# Reading a nanobody's interface with PatD, substitution by substitution

Our target is the bacterial heterocyst frequency control protein PatD: MLPTLHQNAYQKLLTLLRGLREQLDSPNSRVTVIQEKFQQIQQVFQEEVMLLESDELEGTFASHFQSMQTEMHRALRLLGTDILFLRSSKQAATSEQRLAAIRDRVDNSIGFCQAILTFESE

Our starting binder is a nanobody: QVQLQESGGGLVQAGGSLRLSCAASGNISNIKSMGWYRQAPGKERELVAGIVLDVLKIYADSVKGRFTISRDNAKNTVYLQMNSLKPEDTAVYYCAVLPNYNLYRAGGNAYWGQGTQVTVSS

Here is the predicted structure of the unmutated complex.
């Protein structure tokens, strides 16, 4: 079970990721709205999630926490790159392929947050 | 290419125990999460237990306290210890490995075993 500060940060991130996921399914979704929602995700990650410390976490979980933070950072960097390439897409088929990839990355990040928020402490 | 070999299913009386095994081989370096799923007749397949990044263990509410997931990294094998079995646990159990963290939406990106039948008689 996570400390309250850690829970609140990851829950905020999860909520924003779900909001982006819904936007990606909207008809006529605009790239600028997708980018704005992603910028909110980046801000919460940088200002709240990356500042979380492992000092008060349980032993085995604490030893892996920095690796999990690094993995989440990498996932968001890759998502940002895919969203950037969506802005440059002019063809419908290419845009749909990029949107599918973006949906997969967002779903992966949601799954990661869910696992962190719901794991069983030993 | 990942190959999964499941074993350990069978017929057991209510209150009994079974241990399922899933051995992974092939190009396993990109695996990020592993899970056990089950599908009863007429129902959708559901996540039973999972491991993310070798550290986060998650369980369905219906099996908490009765089932334990574990992993032997040296053998690339994941186990599901099932104790206090109930007739409602009767299903085909599937092992899956994923190159991502999305255990709750495992689908086209997952590698699946062929399944092993678990039958719990009353």
């Amino acid at each position: 079970m996570l400390p309250t500060l850690h829970q609140n940060a990851y829950q905020k991130l999860l909520t924003l990721l779900r909001g982006l996921r819904e936007q990606l399914d909207s008809p006529n979704s605009r790239v600028t709205v997708i980018q704005e929602k992603f910028q909110q995700i980046q801000q919460v990650f940088q200002e709240e999630v990356m500042l979380l410390e492992s000092d008060e976490l349980e032993g085995t979980f604490a030893s892996h926490f920095q690796s999990m933070q690094t993995e989440m950072h990498r996932a968001l960097r890759l998502l940002g790159t895919d969203i950037l390439f969506l802005r440059s897409s002019k063809q419908a088929a290419t845009s749909e392929q990029r949107l599918a990839a973006i949906r997969d990355r967002v779903d992966n990040s949601i799954g990661f947050c869910q696992a962190i928020l719901t794991f069983e402490s030993e | 290419q990942v190959q999964l070999q499941e074993s350990g299913g069978g017929l057991v009386q209510a209150g009994g125990s079974l241990r399922l095994s899933c051995a992974a081989s092939g190009n396993i370096s990109n695996i990020k999460s592993m899970g056990w799923y089950r599908q009863a007749p007429g129902k959708e397949r559901e996540l039973v237990a999972g491991i993310v990044l070798d550290v986060l263990k998650i369980y369905a509410d219906s099996v908490k306290g009765r089932f334990t997931i574990s992993r032997d990294n040296a053998k690339n094998t994941v186990y599901l210890q099932m104790n206090s079995l109930k007739p409602e646990d009767t299903a085909v159990y599937y092992c899956a490995v994923l190159p991502n963290y999305n255990l709750y939406r495992a689908g086209g990106n997952a590698y699946w075993g062929q399944g092993t039948q678990v039958t719990v008689s009353s």

Residues are numbered sequentially along each chain, without antibody numbering. Every structure and binding effect here is a computed prediction, and nothing is measured experimentally.

The site is mostly helical. The binder's CDR2 lies against a hydrophobic patch made of the target's F61, M68, F112, A115, I116 and F119, and reaches loop residue E120. CDR3 meets the target's more polar E71, D107, N108 and Q114. Each candidate is built on the best design so far and compared with it.

## N100→S

Binding to the target under N100→S is predicted to be preserved. In CDR3, asparagine rests against the target's N108, which the shorter serine only grazes. Meanwhile the binder's N102 gains a hydrogen bond to the target's D107 backbone and contact with G111, perhaps compensating. We keep N100.

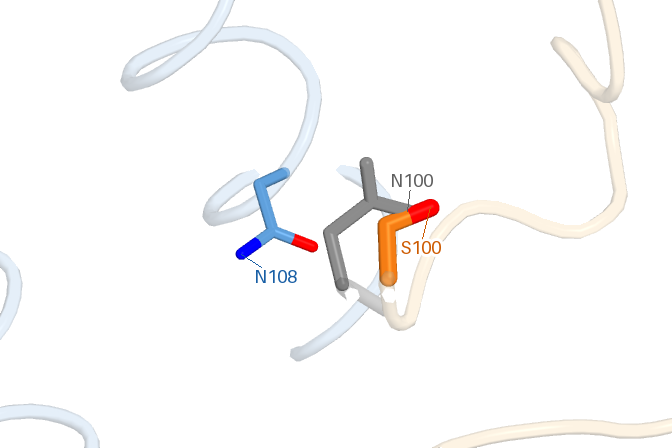
N100→S beside the target's N108, with the old side chain gray, the new one orange and target residues blue. Dashes in these pictures mark polar contacts in a single prediction; the text counts only contacts that most of the models share.

## V55→R

With V55→R, predicted binding suffers. This CDR2 valine leans on the target's H64, while the arginine variant cannot be placed reliably. A charged side chain plausibly fits poorly so near the hydrophobic patch. Valine stays.

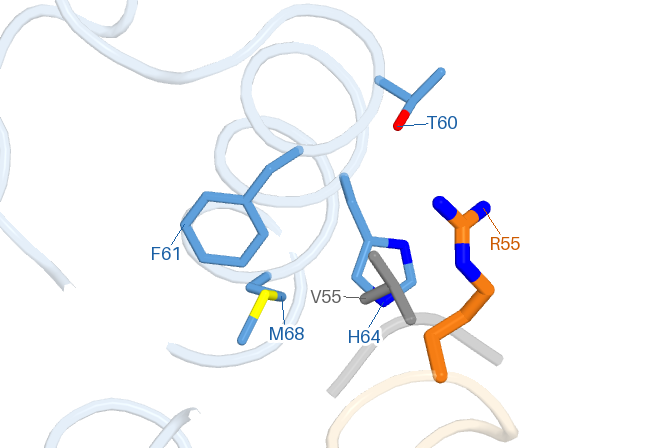
V55→R with the target's T60, F61, H64 and M68.

## L56→P and K57→E

Relative to the best design so far, L56→P with K57→E is predicted to bind worse. The binder's L56 nestles among the target's F61, M68, A115, I116 and F119, and K57 forms a backbone hydrogen bond with the target's E120. No dependable pose emerges for the variant. Proline may distort CDR2, or glutamate may repel nearby acids; we cannot separate the two, and keep neither.

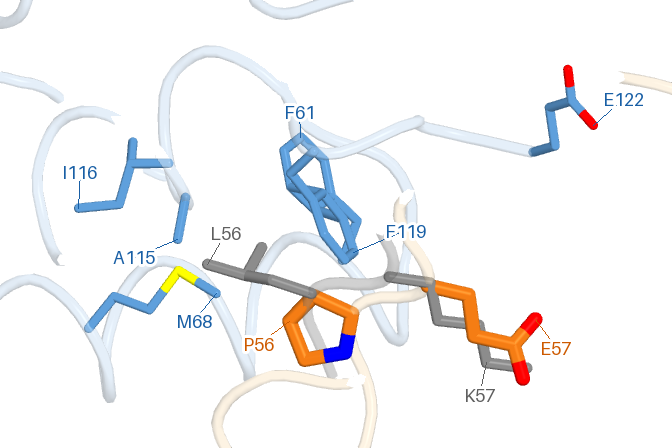
L56→P and K57→E with the target's F61, M68, A115, I116, F119 and E122.

## R105→D

For the binder carrying R105→D, the modelled association is on par with the best design so far. This CDR3 arginine makes a salt bridge with the target's D107 but sits near its positive R21. Aspartate loses the bridge and faces a like charge at D107, and the binder's N100 leaves the target's N108. The contacts do not explain why this costs so little. We retain arginine.

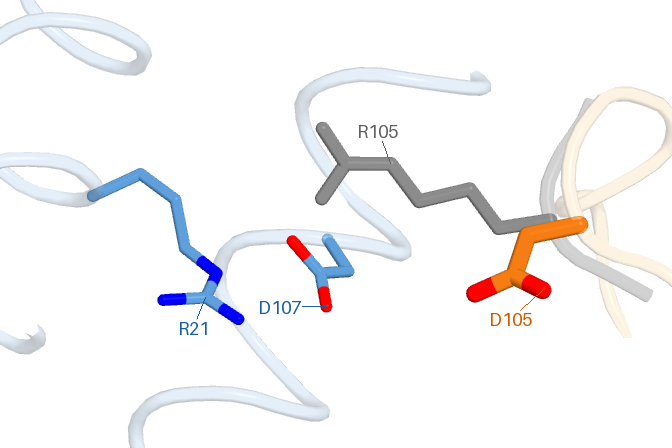
R105→D with the target's R21 and D107.

## L56→M and R105→K

Given L56→M and R105→K, the variant is expected to surpass the best design so far. Methionine touches the same hydrophobic target residues as leucine, and its flexible chain may fit them more closely. Lysine keeps the salt bridge to the target's D107 and adds close contact there, still near R21. The binder's framework K64 loses its salt bridge to the target's E120. This comparison cannot divide the credit, and both substitutions carry forward.

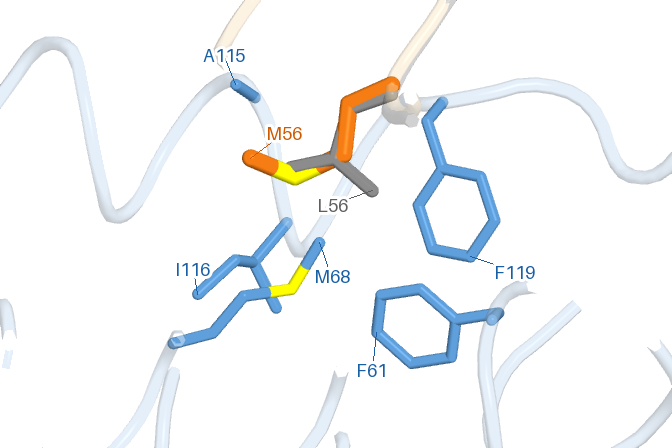
L56→M with the target's F61, M68, A115, I116 and F119.

## Y104→F

Predicted binding under Y104→F is preserved. Either ring at this CDR3 position lies against the target's Q114, suggesting that the hydroxyl adds little in this design. The binder's K64 regains its salt bridge to the target's E120 without a net benefit. Tyrosine remains.

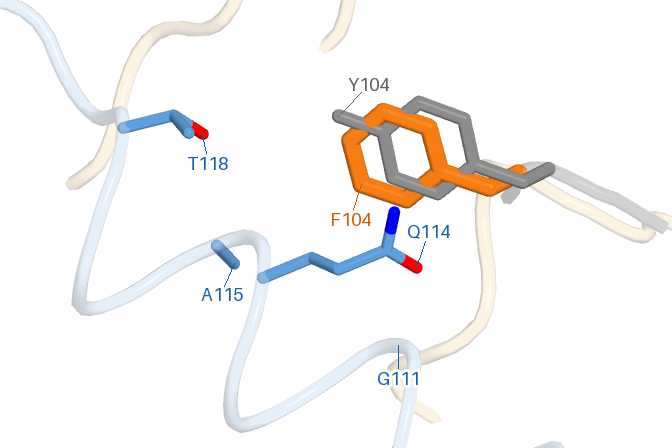
Y104→F with the target's G111, Q114, A115 and T118.

## K57→P and N100→I

When K57→P joins N100→I, computed binding suffers. Beforehand, the binder's K57 bonds to the backbone of the target's E120 and touches E122, while N100 meets the target's N108. Afterward, the pose is uncertain. Proline has no amide hydrogen to donate and could disrupt the backbone pairing, though isoleucine may also contribute. Both are set aside.

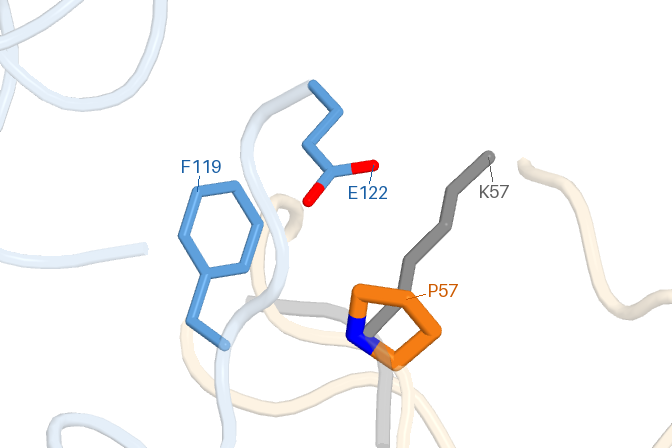
K57→P with the target's F119 and E122.

## K57→N

Relative to the best design so far, K57→N is predicted to bind about the same. Asparagine gives up contact with the target's E122 but keeps the backbone bond to E120, and the binder's V55 picks up the target's T60. The backbone here seems to matter more than the positive charge. We stay with lysine.

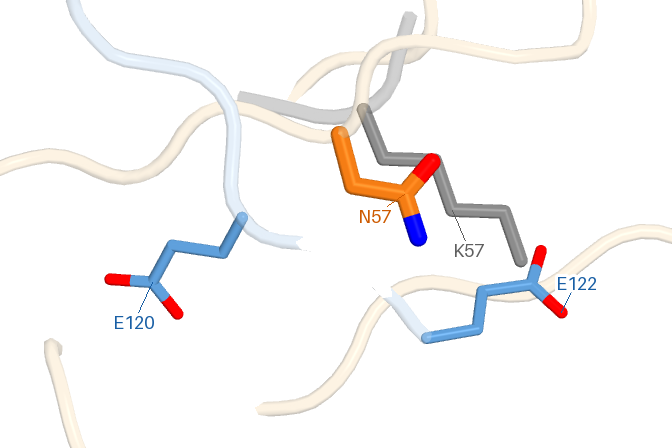
K57→N with the target's E120 and E122.

## I58→E and Y104→L

For the binder carrying I58→E and Y104→L, the predicted association is strongly disfavored. Its CDR2 isoleucine had covered the target's A115 and F119, and its tyrosine had met Q114; now there is no trustworthy pose. Placing a carboxylate on a hydrophobic surface is a likely cost, but the lost ring could matter too. We take neither.

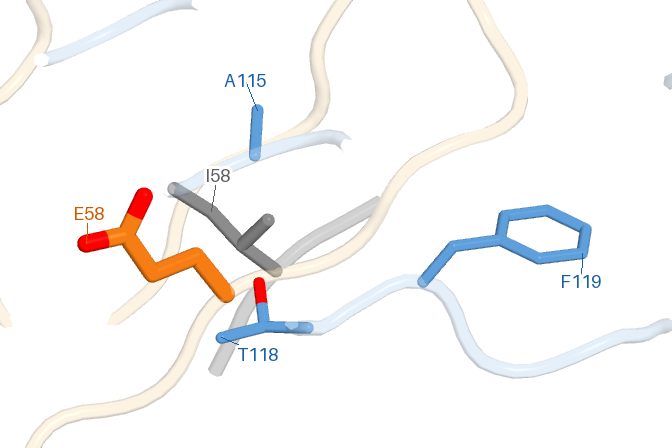
I58→E with the target's A115, T118 and F119.

## V55→W

Given V55→W, the variant is expected to surpass the best design so far by a wide margin. At this stage valine touches the target's H64 and M68. Tryptophan keeps both and extends to F61 and F119, while the binder's M56 trades the target's F61 for F112. The broad indole appears to cover hydrophobic surface beyond valine's reach, without arginine's charge. W55 carries forward.

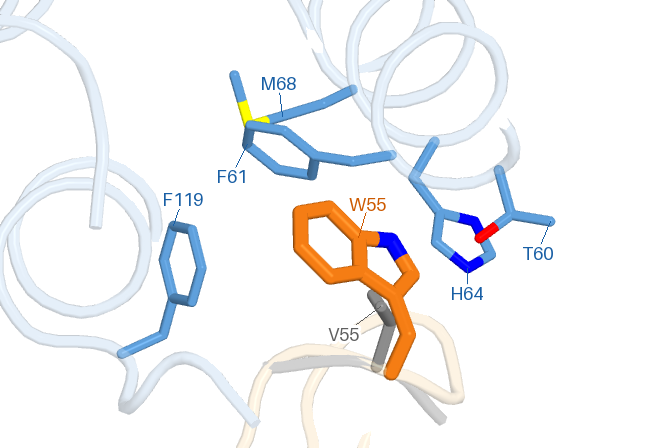
V55→W with the target's T60, F61, H64, M68 and F119.

## Y101→D and Y104→A

Binding under Y101→D and Y104→A is predicted to be severely impaired. In CDR3, Y101 contacts the target's E71, N108 and F112, hydrogen-bonding to E71 and, through its backbone, to N108. The variant has no well-defined placement. Aspartate may repel the target's E71, and alanine removes the ring beside Q114, so either could be responsible. Both tyrosines stay.

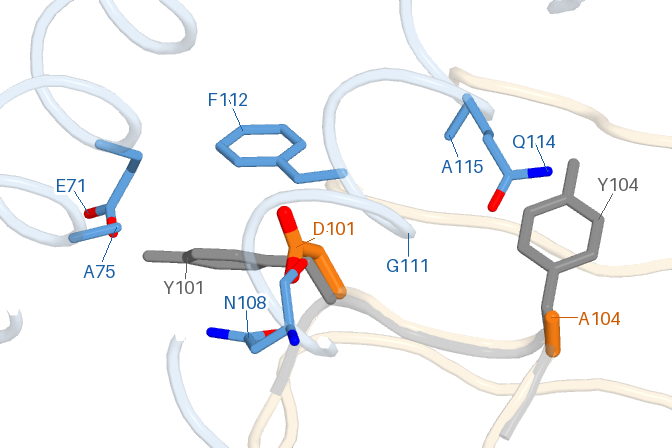
Y101→D and Y104→A, laid onto the earlier design's pose, with the target's E71, A75, N108, G111, F112, Q114 and A115.

## M56→L

With M56→L, predicted binding suffers badly. Leucine keeps the target's A115, I116 and F119 but loses M68 and F112. The binder's W55 also loses the target's F119, and V52 loses A115, although K64 recovers its salt bridge to E120. This isolates methionine's value, at least alongside W55, where an unbranched chain probably fits the shared space better. We keep M56.

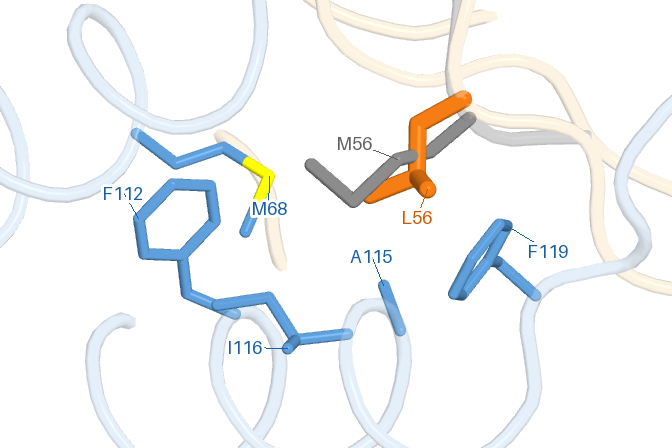
M56→L with the target's M68, F112, A115, I116 and F119.

## Y101→R

Relative to the best design so far, Y101→R is expected to bind about equally. Arginine forms a salt bridge with the target's E71 and still touches F112, but loses N108. The binder's Y104 gains the target's G111, while its V52, M56 and N102 lose contact with A115, F112 and D107, respectively. Gains and losses may cancel, and we leave tyrosine in place.

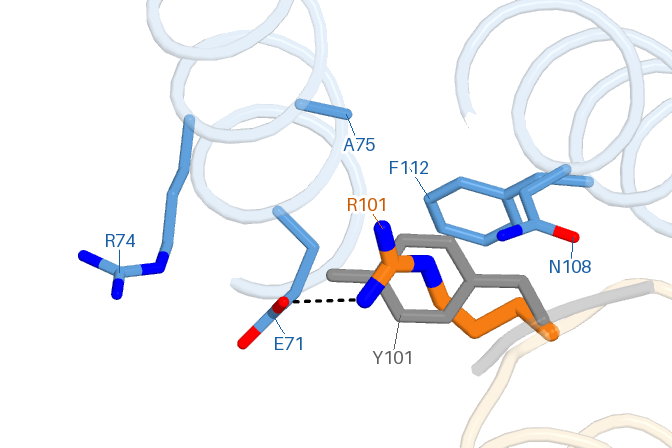
Y101→R with the target's E71, R74, A75, N108 and F112.

## L53→F and W55→N

For the binder carrying L53→F and W55→N, the computed association is heavily disfavored. In CDR2, L53 had touched the target's E71 and F112, and W55 had spanned F61, H64, M68 and F119. The variant's position is unresolved. Small, polar asparagine likely leaves that patch uncovered, while phenylalanine may crowd its neighbors. Neither is adopted.

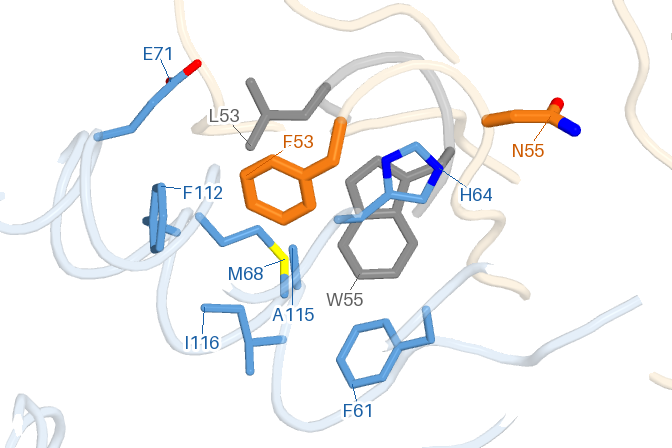
L53→F and W55→N with the target's F61, H64, M68, E71, F112, A115 and I116.

## Y101→L

Given Y101→L, the variant is expected to surpass the best design so far. Leucine still touches the target's E71 and F112 and keeps the backbone hydrogen bond to N108. It gives up tyrosine's hydrogen bond to E71 and its packing against N108, and the binder's V52 loses the target's A115. These losses do not explain the gain, though a compact hydrophobic side chain may sit more comfortably beside F112. L101 carries forward.

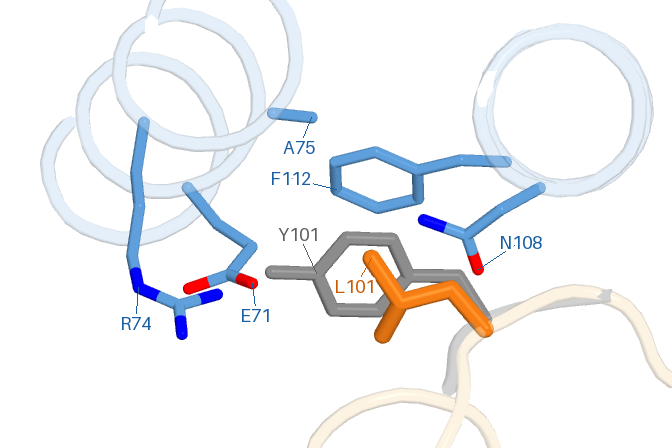
Y101→L with the target's E71, R74, A75, N108 and F112.

## W55→F and L101→F

Predicted binding under W55→F and L101→F is greatly impaired. The binder's F55 holds the target's H64 and M68 but misses F61 and F119. Its F101 keeps leucine's contacts and adds packing against the target's N108. Elsewhere, the binder's Y104 loses a hydrogen bond to the target's T118, and K32 moves away from the target's like-charged R74. The smaller ring at 55 is a plausible cause, but is not tested alone. We discard both.

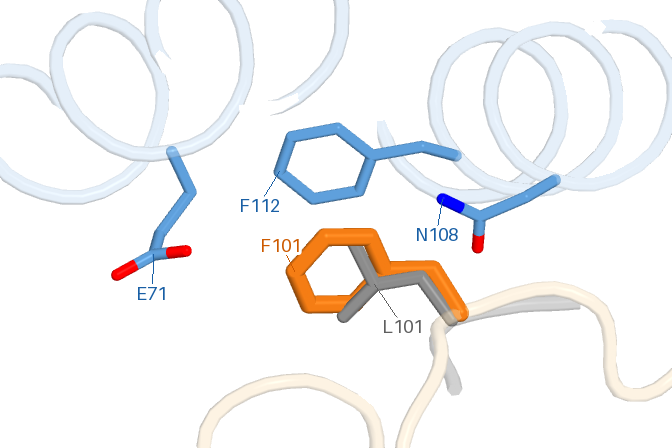
L101→F with the target's E71, N108 and F112.

## Y104→T

With Y104→T, modelled binding suffers. In this design, tyrosine lies across the target's G111 and Q114 and hydrogen-bonds to T118, whereas threonine only brushes Q114. Since phenylalanine was tolerated earlier, the ring's reach probably matters more than simply having a hydroxyl. Y104 stays.

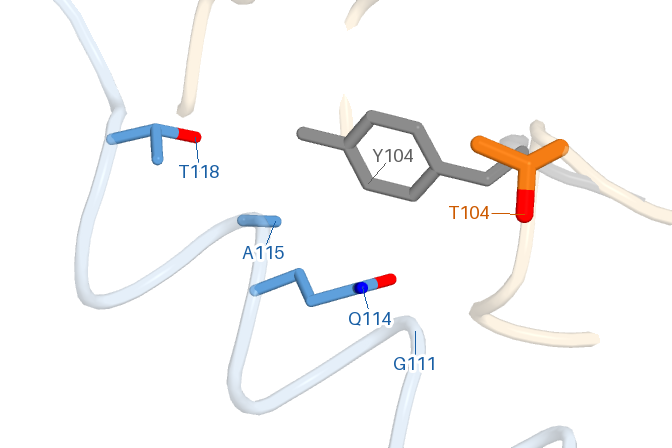
Y104→T with the target's G111, Q114, A115 and T118.

## L101→M and Y104→R

Relative to the best design so far, L101→M with Y104→R is predicted to bind worse. Methionine reproduces leucine's contacts, but arginine loses the target's G111 and T118 and scarcely reaches Q114. The binder's N102 loses the target's G111 and its bond to the D107 backbone, while V52 shifts from the target's F112 to A115. The contacts point toward the missing ring, without isolating it. Neither substitution is kept.

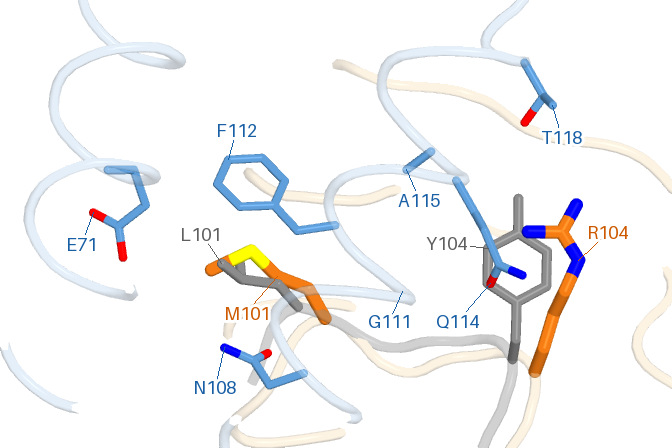
L101→M and Y104→R with the target's E71, N108, G111, F112, Q114, A115 and T118.

## The resulting design and the target's preferences

The best design overall carries V55→W, L56→M, Y101→L and R105→K. It is predicted to bind far better than the starting nanobody, with a confidently modelled interface.

Here is its sequence: QVQLQESGGGLVQAGGSLRLSCAASGNISNIKSMGWYRQAPGKERELVAGIVLDWMKIYADSVKGRFTISRDNAKNTVYLQMNSLKPEDTAVYYCAVLPNLNLYKAGGNAYWGQGTQVTVSS

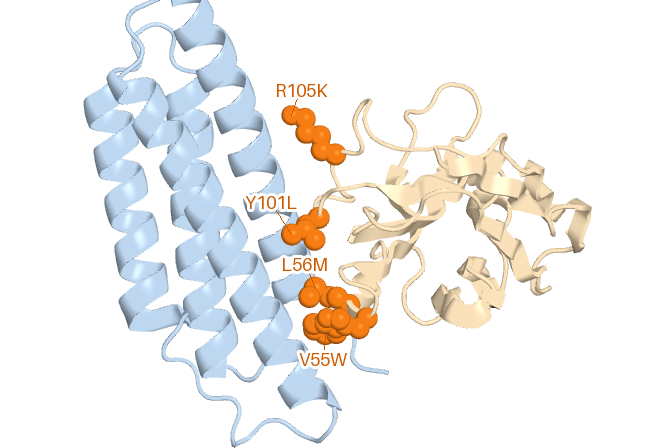
The whole final complex, with the target pale blue, the binder pale orange and side chains that differ from the start as orange spheres.

So what does PatD want? Above all, the predictions favor broad hydrophobic coverage from CDR2. Tryptophan at binder position 55 spans the target's F61, H64, M68 and F119, and flexible methionine at 56 fits beside it against M68, A115, I116 and F119. The binder's V52, L53 and I58 extend that surface. Position 57 supplies a backbone hydrogen bond to the target's E120, with either lysine or asparagine.

In CDR3, the predictions favor leucine at 101 against the target's F112 and an aromatic ring at 104 along G111 and Q114. Positions 100 and 105 appear more forgiving, and salt bridges are a poor guide to the outcomes.

The predictions disfavor arginine at binder position 55, leucine at 56 beside W55, and threonine at 104. With less certainty, because these come only in pairs, they also argue against proline at 56 or 57, acidic residues at 58 or 101, and shrinking the tryptophan at 55.